# Interface variants of a nanobody designed against a DUF2533 family protein

The target is a DUF2533 family protein from Bacillaceae.

Target sequence: MSVHKEISAHSKKQHELVRTFASLEARREQAIEAAVLLCKEGKPFSVDGINAVTAEINELSQKYTIIPGRKVVTEEMVKEYVARI

Starting nanobody (VHH) sequence: EVQLVESGGGLVQPGGSLRLSCAASGFLFSIYSMSWVRQAPGKGLEWIGRIDPWGNTDYNPSLKSLVTISRDNSKNTLYLQMNSLRAEDTATYYCAKHAGFDESYDGSGQFITYWGQGTTVTVSS

Predicted complex (target, then binder):
Amino acid sequence: MSVHKEISAHSKKQHELVRTFASLEARREQAIEAAVLLCKEGKPFSVDGINAVTAEINELSQKYTIIPGRKVVTEEMVKEYVARI
Amino acid sequence: EVQLVESGGGLVQPGGSLRLSCAASGFLFSIYSMSWVRQAPGKGLEWIGRIDPWGNTDYNPSLKSLVTISRDNSKNTLYLQMNSLRAEDTATYYCAKHAGFDESYDGSGQFITYWGQGTTVTVSS
């Protein structure tokens, strides 16, 4: 979401929508970080928690053009990421 | 909560150099791509470049020879080195965090999840 859109938002409904999206983004990122840390430690991990939130974000994105979509995360993506760091 | 705090801005003479810093907290800095963006007075946002978690960079072609982005994951800090500064480089400079696993930049800014408050650079004799 661009800085201009956040600054210029004047509708009460747009403000509530942006807050809902921000909460979902925070939850998705927390789930990503948990999966990355488990994978880095060589422990079993799942992407299901990440993708449950991804699905919620993408549902909003389909209804409201101001809300960006997010990629579905695979276990391979997490493993590749951890292997490079 | 995510915080991005830029610093290092100020008044600099034309031809000078400046290094901006962005202190990050509230998230696992080392796993996210980061960008620098600027906004000159009365102008739109201009993307400067990005750096991925491994240190690979991608720059706005018009600025590529003038800027260097780096990061120190042990200090949770993003840097922007600017050289040979000109009056047209006067702007507010923002640190920006990308969404997780989003390595692309498509010009829209939709992959950016947080912005700092910015630090102002003024290039004047």

All structures and binding outcomes described here are computed predictions rather than measurements.

## CDR3 and CDR1 at the target's helical surface

If Phe101 to Ser in the binder's CDR3 (numbered sequentially along the chain) is tested, it should come out behind the parent, meaning the best design so far, here the starting nanobody. Phe101 lies against a hydrophobic patch formed by target Ile32, Val73, Met77, Val78 and Tyr81. The variant has no reliably predicted binding mode, but a small, polar serine probably leaves this patch largely uncovered.

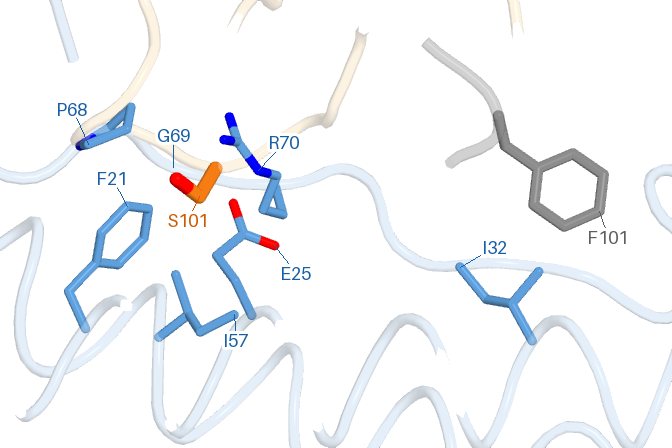
Phe101 to Ser, overlaid on the parent's pose, with the old side chain gray, the new one orange and target residues, including Glu25, Ile32, Pro68 and Arg70, blue. These views use one predicted model apiece and draw its polar contacts as dashes; only those that persist from model to model count as bonds in the text.

In this model, Phe101 to Tyr appears to leave the binder far worse at binding the target than the parent. Tyrosine keeps the ring that meets the hydrophobic patch and adds only a hydroxyl, yet the complex can no longer be modelled with confidence. The site may lack either room or a hydrogen-bond partner for that group.

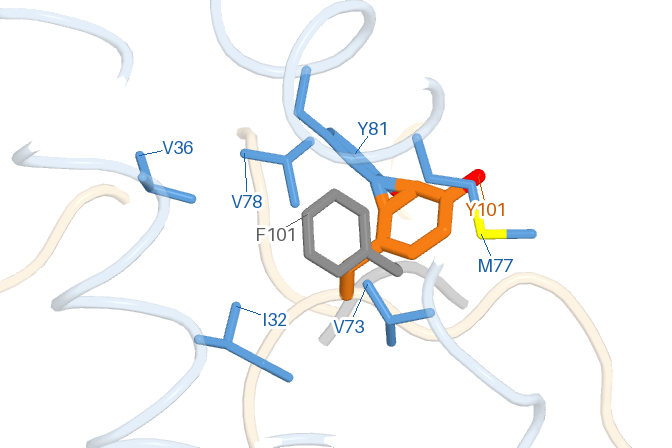
Phe101 to Tyr, with target Ile32, Val73, Met77, Val78 and Tyr81.

With Ile31 to Ala in CDR1, predicted affinity decreases relative to the parent. Ile31 makes nonpolar contact with target Val36, Tyr81 and Ile85. The variant's placement is uncertain, though alanine is presumably too short to span these side chains.

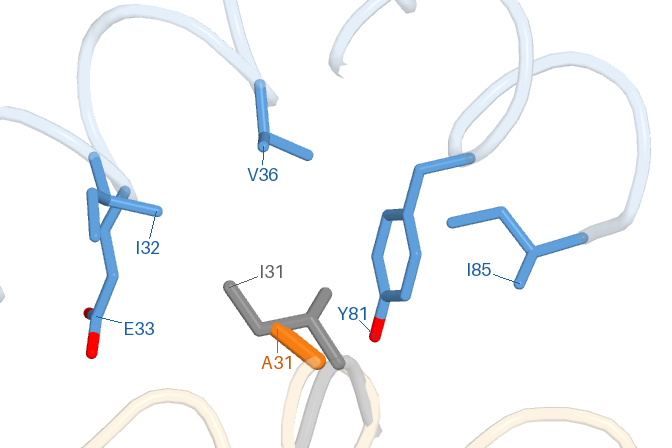
Ile31 to Ala, overlaid on the parent's pose, with target Val36, Tyr81 and Ile85.

When Phe101 to Trp and Gly109 to Lys, both in CDR3, are assessed together, the binder is predicted to underperform the parent. Gly109 has no persistent contact with the target, whereas Phe101 occupies the hydrophobic patch, where the larger indole may fit poorly. No dependable structure emerges for the variant, and the effect of the tryptophan cannot be separated from that of the lysine.

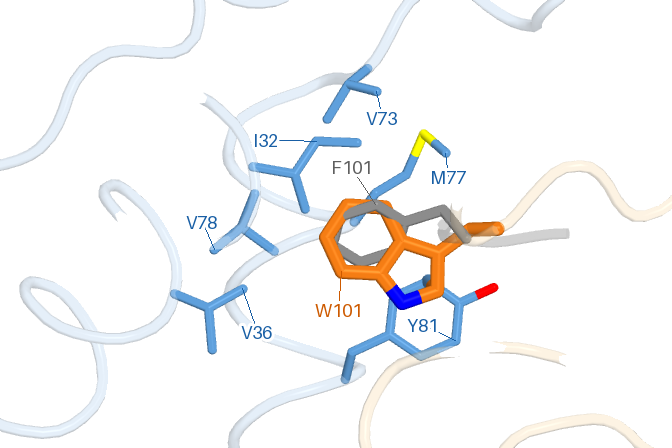
Phe101 to Trp, with target Ile32, Val36, Met77 and Tyr81.

## CDR2 and CDR3 around target Tyr81

If Trp54 to Phe in CDR2 and Gln110 to Ser in CDR3 are tested together, the variant should come out about level with the parent. Trp54 rests against target Tyr81 and Arg84; Phe54 keeps these contacts and also reaches Ile85 as the binder shifts position. Ser110 retains the backbone hydrogen bond to target Arg70 but loses the glutamine's packing against Pro68. A smaller aromatic ring thus seems workable at position 54 in this combination, but the pair is not carried forward.

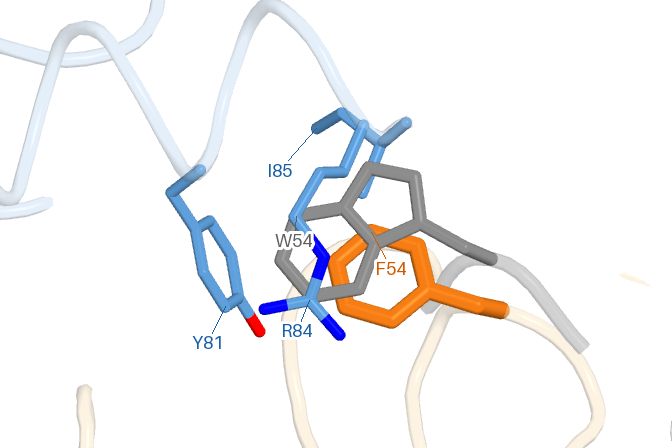
Trp54 to Phe, with target Tyr81, Arg84 and Ile85.

In this model, Trp54 to Glu appears to make the nanobody a far poorer binder than the parent. Glutamate could in principle pair with target Arg84, but the prediction settles on no convincing complex. The likely cost is the broad, flat surface that both tryptophan and phenylalanine present to target Tyr81 and Arg84.

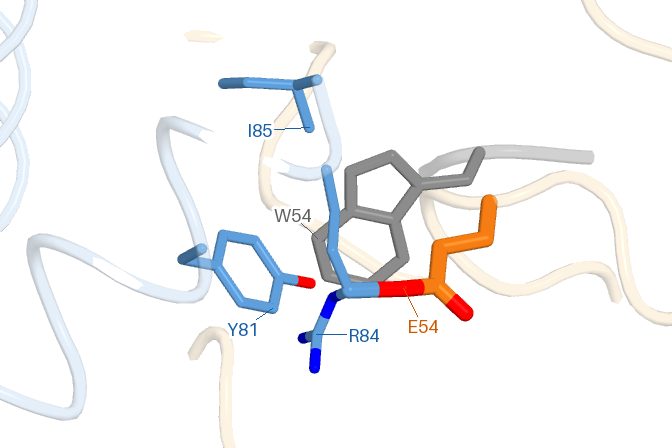
Trp54 to Glu, with target Tyr81, Arg84 and Ile85.

Pro53 to Tyr, also in CDR2, lowers predicted affinity relative to the parent. Pro53 sits against target Tyr81, and its ring restricts the loop's backbone. Where the tyrosine would lie is unresolved; it may crowd the contact, relax the loop, or both.

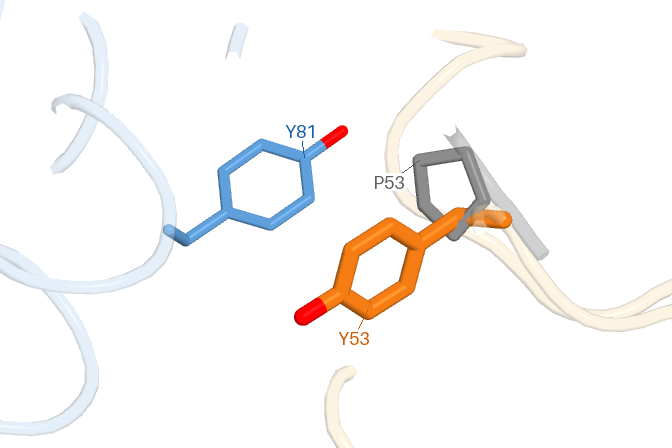
Pro53 to Tyr, with target Tyr81.

Assessed with Gly100 to Tyr in CDR3, the binder is expected to underperform the parent. Gly100 only grazes target Arg28, Glu29 and Ile32, but light contact need not mean spare room. The variant cannot be placed reliably, perhaps because the loop needs glycine's small size or backbone freedom to seat the neighbouring Phe101.

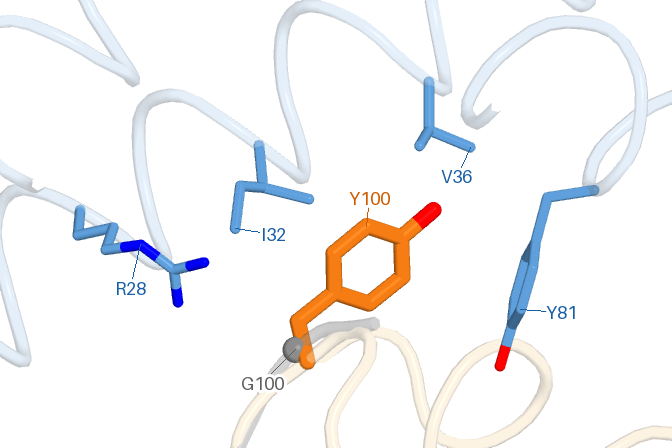
Gly100 to Tyr, with target Arg28, Ile32, Val36 and Tyr81.

## The target's acidic stretch and adjoining surfaces

If Lys97 to Arg, at the base of CDR3, is tested, it should fall far behind the parent in predicted binding. Lys97 forms a salt bridge with target Glu29. Arginine preserves the charge but yields no trustworthy bound structure, which suggests that the site also depends on the reach and compact amino group of lysine.

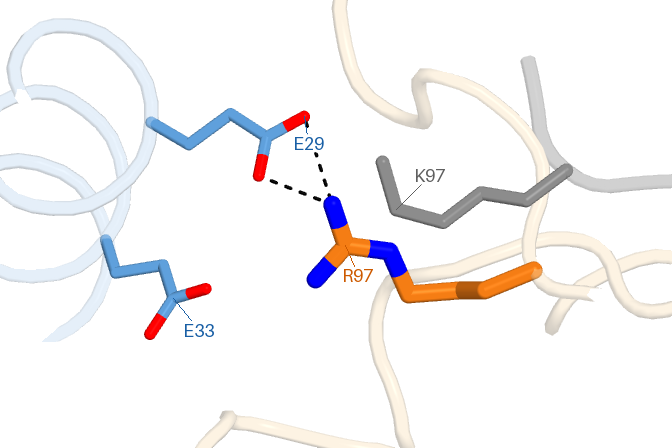
Lys97 to Arg, with target Glu29 and Glu33.

In this model, Phe27 to Pro with Leu28 to Ala, both in CDR1, appears to leave the binder worse at binding than the parent. Phe27 only brushes target Glu33, while Leu28 lies against Glu33 and Leu37. The new contacts cannot be assigned. Alanine could remove useful packing and proline could distort the loop, so either may be responsible.

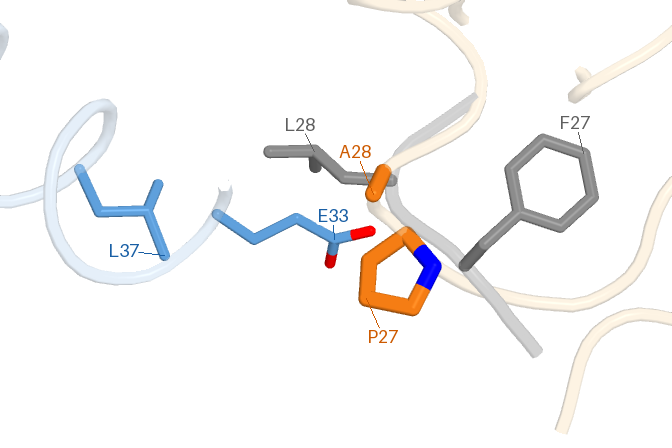
Phe27 to Pro and Leu28 to Ala, overlaid on the parent's pose, with target Glu33 and Leu37.

With Pro53 to Trp in CDR2, computed affinity decreases relative to the parent. As with tyrosine, a large aromatic group replaces the compact ring that meets target Tyr81, and the binder's position becomes uncertain. Both results are consistent with limited space or a need for proline's backbone constraint.

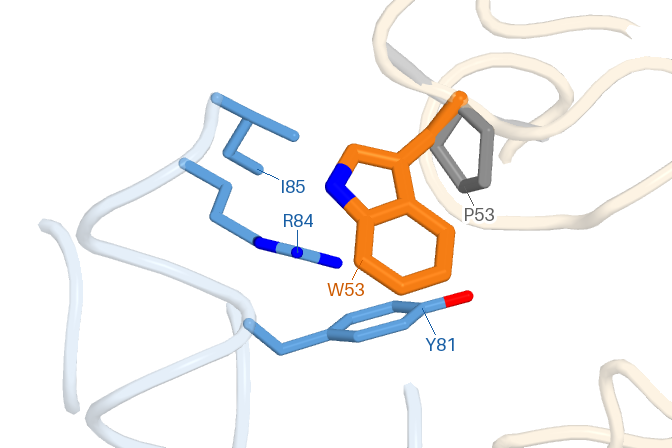
Pro53 to Trp, with target Tyr81, Arg84 and Ile85.

## The C-terminal side of CDR3 and the CDR1 edge

When Gln110 to Ser in CDR3 is assessed alone, the binder is predicted to outperform the parent. Here both residues pack against target Pro68 and make a backbone hydrogen bond to Arg70, in a target loop, so the contacts do not explain the gain. The earlier level result suggests that Trp54 to Phe offsets this benefit when the two are combined. The Ser110 variant becomes the parent.

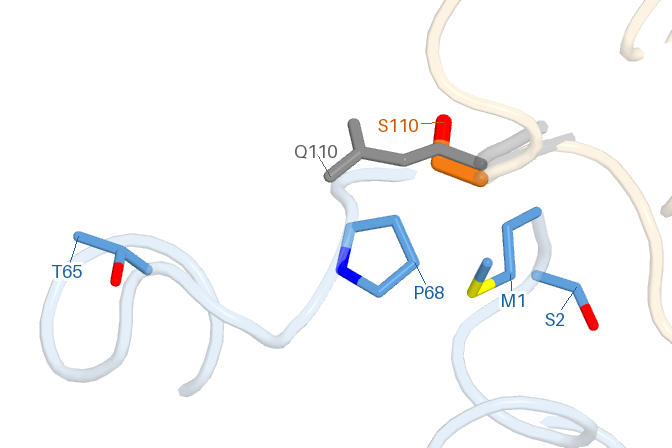
Gln110 to Ser, with target Met1, Ser2, Thr65 and Pro68.

If Thr113 to Asn in CDR3 is tested on this background, it should come out ahead of the parent. Thr113 makes only glancing contact with target His4, Glu25, Glu29 and Arg70, whereas Asn113 packs against Glu25 and hydrogen-bonds to Glu29. The amide places a hydrogen-bond donor farther from the backbone than threonine's hydroxyl does, which plausibly suits this acidic helical face. Asn113 is carried forward with Ser110.

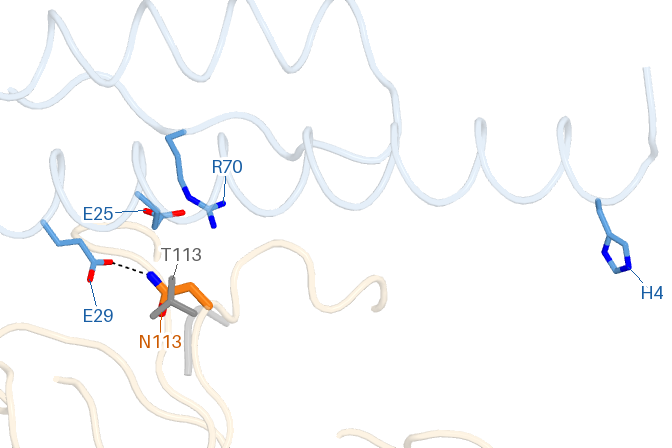
Thr113 to Asn, with target His4, Glu25, Glu29 and Arg70.

In this model, Phe27 to Arg with Leu28 to Tyr in CDR1 appears to weaken binding greatly relative to the parent. In the parent, Phe27 skims target Glu33, and Leu28 both packs against that residue and makes a backbone hydrogen bond to it. Although arginine brings a complementary charge, no well-defined complex is predicted. Either mutation might disturb the way CDR1 lies along the helix.

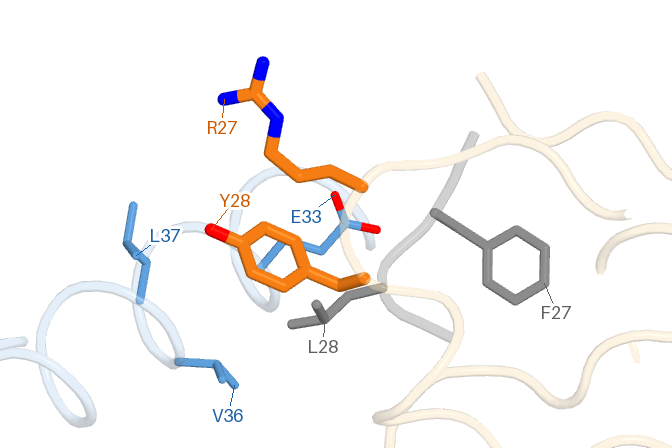
Phe27 to Arg and Leu28 to Tyr, with target Glu33, Val36 and Leu37.

With Gly109 to Leu and Phe111 to Tyr in CDR3, predicted affinity increases relative to the parent. Before and after, position 109 has no lasting target contact and position 111 only grazes target Arg70. Elsewhere, binder Asp102 gains a salt bridge with target Lys71, and binder Ile31 recovers the packing against Ile85 seen in the starting design. The effect may therefore be indirect, through the shape of CDR3, and cannot be assigned to either mutation alone. Both are carried forward.

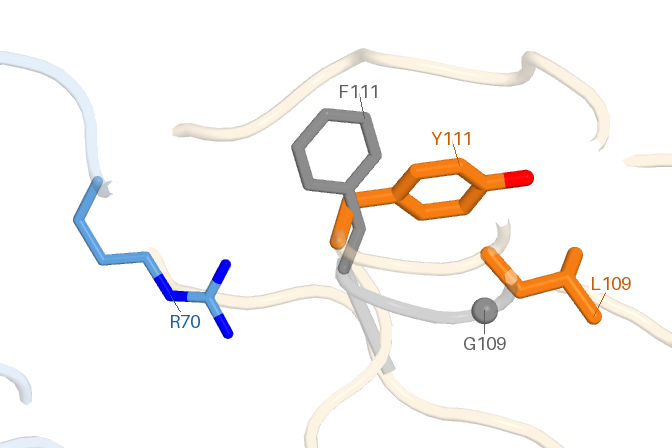
Gly109 to Leu and Phe111 to Tyr, with target Arg70.

Assessed with Leu28 to Phe in CDR1 and Lys97 to Thr in CDR3, the binder is predicted to underperform the parent by a wide margin. Threonine cannot reproduce the salt bridge from Lys97 to target Glu29, and phenylalanine may upset the packing and backbone hydrogen bond between Leu28 and target Glu33. The variant's binding mode is undetermined, as is each mutation's share of the loss.

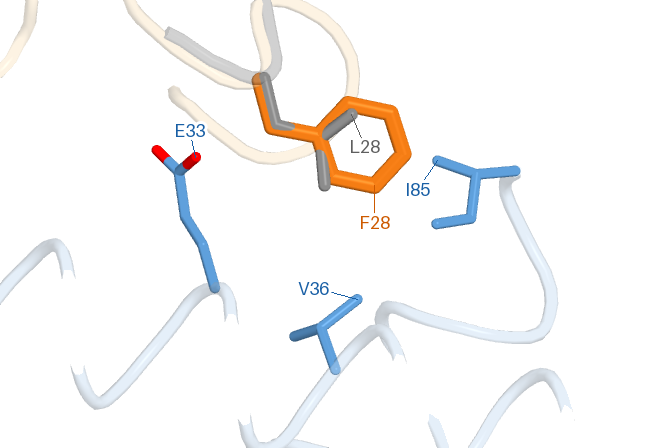
Leu28 to Phe, overlaid on the parent's pose, with target Glu33, Val36 and Ile85.

## The middle of CDR3 beside target Lys71 and Tyr81

If Glu103 to Ile in CDR3 is tested, it should come out behind the parent. Glu103 hydrogen-bonds to target Tyr81. Ile103 instead leans against target Lys71, and the salt bridge between that lysine and binder Asp102 disappears. The new nonpolar contact apparently does not repay the lost polar interactions.

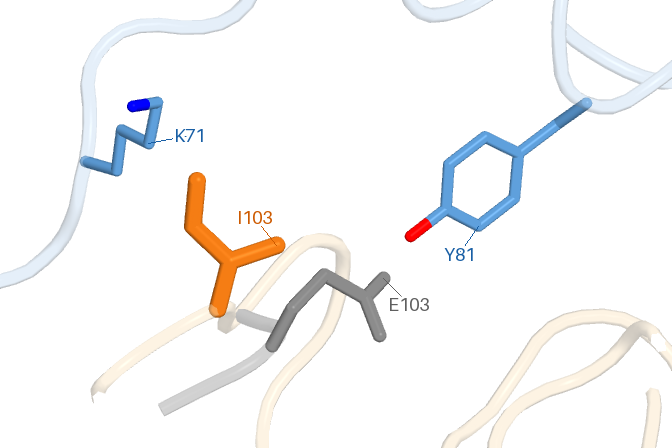
Glu103 to Ile, with target Lys71 and Tyr81.

In this model, Asp102 to Asn in CDR3 appears to leave the binder worse at binding than the parent. Asp102 packs against target Lys71 and pairs with its charge, while Asn102 makes only marginal contact with target Arg28, Gly69, Arg70 and Lys71. Packing against target Ile85 also passes from binder Ile31 to Trp54. Since aspartate and asparagine are nearly the same size, the missing charge is the likeliest cause.

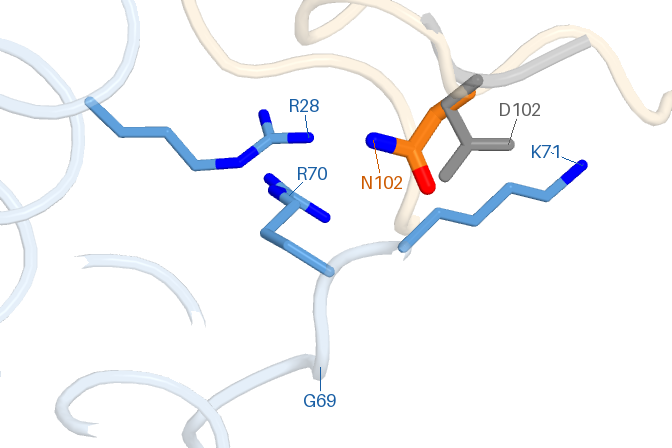
Asp102 to Asn, with target Arg28, Gly69, Arg70 and Lys71.

With Glu103 to Val, modelled affinity decreases relative to the parent. The hydrogen bond to target Tyr81 is lost, and the short valine finds no consistent contact in its place. Together with the isoleucine result, this suggests that a long, polar side chain suits the position better than a branched hydrophobic one. The parent is retained.

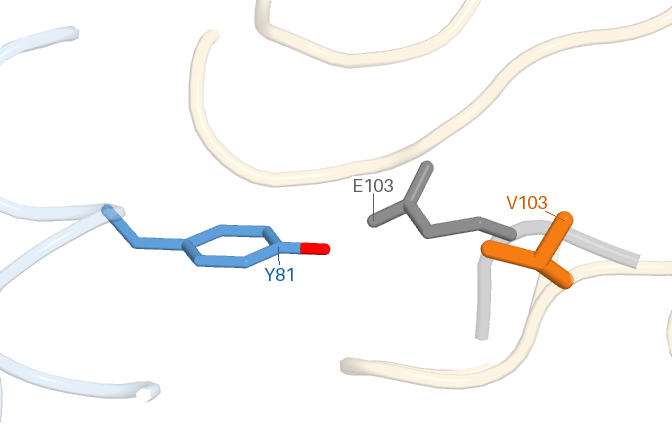
Glu103 to Val, with target Tyr81.

## The interface as a whole

The best design of the series carries Gly109 to Leu, Gln110 to Ser, Phe111 to Tyr and Thr113 to Asn, all in CDR3. It is predicted to bind far better than the starting nanobody, and its interface is modelled with confidence.

Final sequence: EVQLVESGGGLVQPGGSLRLSCAASGFLFSIYSMSWVRQAPGKGLEWIGRIDPWGNTDYNPSLKSLVTISRDNSKNTLYLQMNSLRAEDTATYYCAKHAGFDESYDGSLSYINYWGQGTTVTVSS

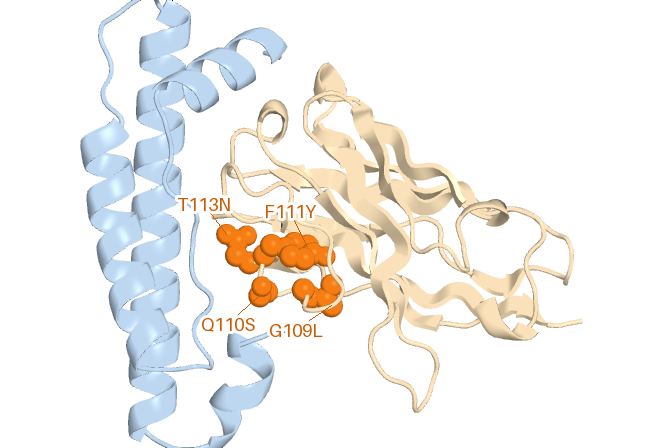
The whole final complex, with the target pale blue, the binder pale orange and the side chains that differ from the start shown as orange spheres.

The predictions favor closely fitted nonpolar side chains over the target's hydrophobic surface. Binder Phe101 covers the patch formed by target Ile32, Val73, Met77, Val78 and Tyr81, and binder Ile31 extends the contact to Val36 and Ile85. In CDR2, they favor the compact Pro53 against target Tyr81 and an aromatic residue at position 54, probably best as tryptophan, against Tyr81 and Arg84.

Around this core, they favor specific polar partners. Binder Lys97 pairs with target Glu29, Asp102 with target Lys71, and Glu103 with target Tyr81, while Asn113 hydrogen-bonds to target Glu25 and Glu29 in the final model. Backbone hydrogen bonds join binder Leu28 to target Glu33, Gly100 to target Arg28 and Glu29, and Ser110 to target Arg70. Binder Leu109 and Tyr111 are favored as a pair despite little direct contact. Binder Tyr32, against target Glu29 and Glu33, and Ala99, against target Arg70, also belong to the interface, but no variant tests them.

The predictions argue against serine or tyrosine at binder position 101, large aromatics at 53 or 100, alanine at 31, glutamate at 54, and the paired changes tried at 27 and 28. They also disfavor neutralizing Asp102 or making position 103 hydrophobic. Chemical similarity is no safeguard on this target: Phe101 to Tyr and Lys97 to Arg are both conservative mutations, and both carry large predicted losses.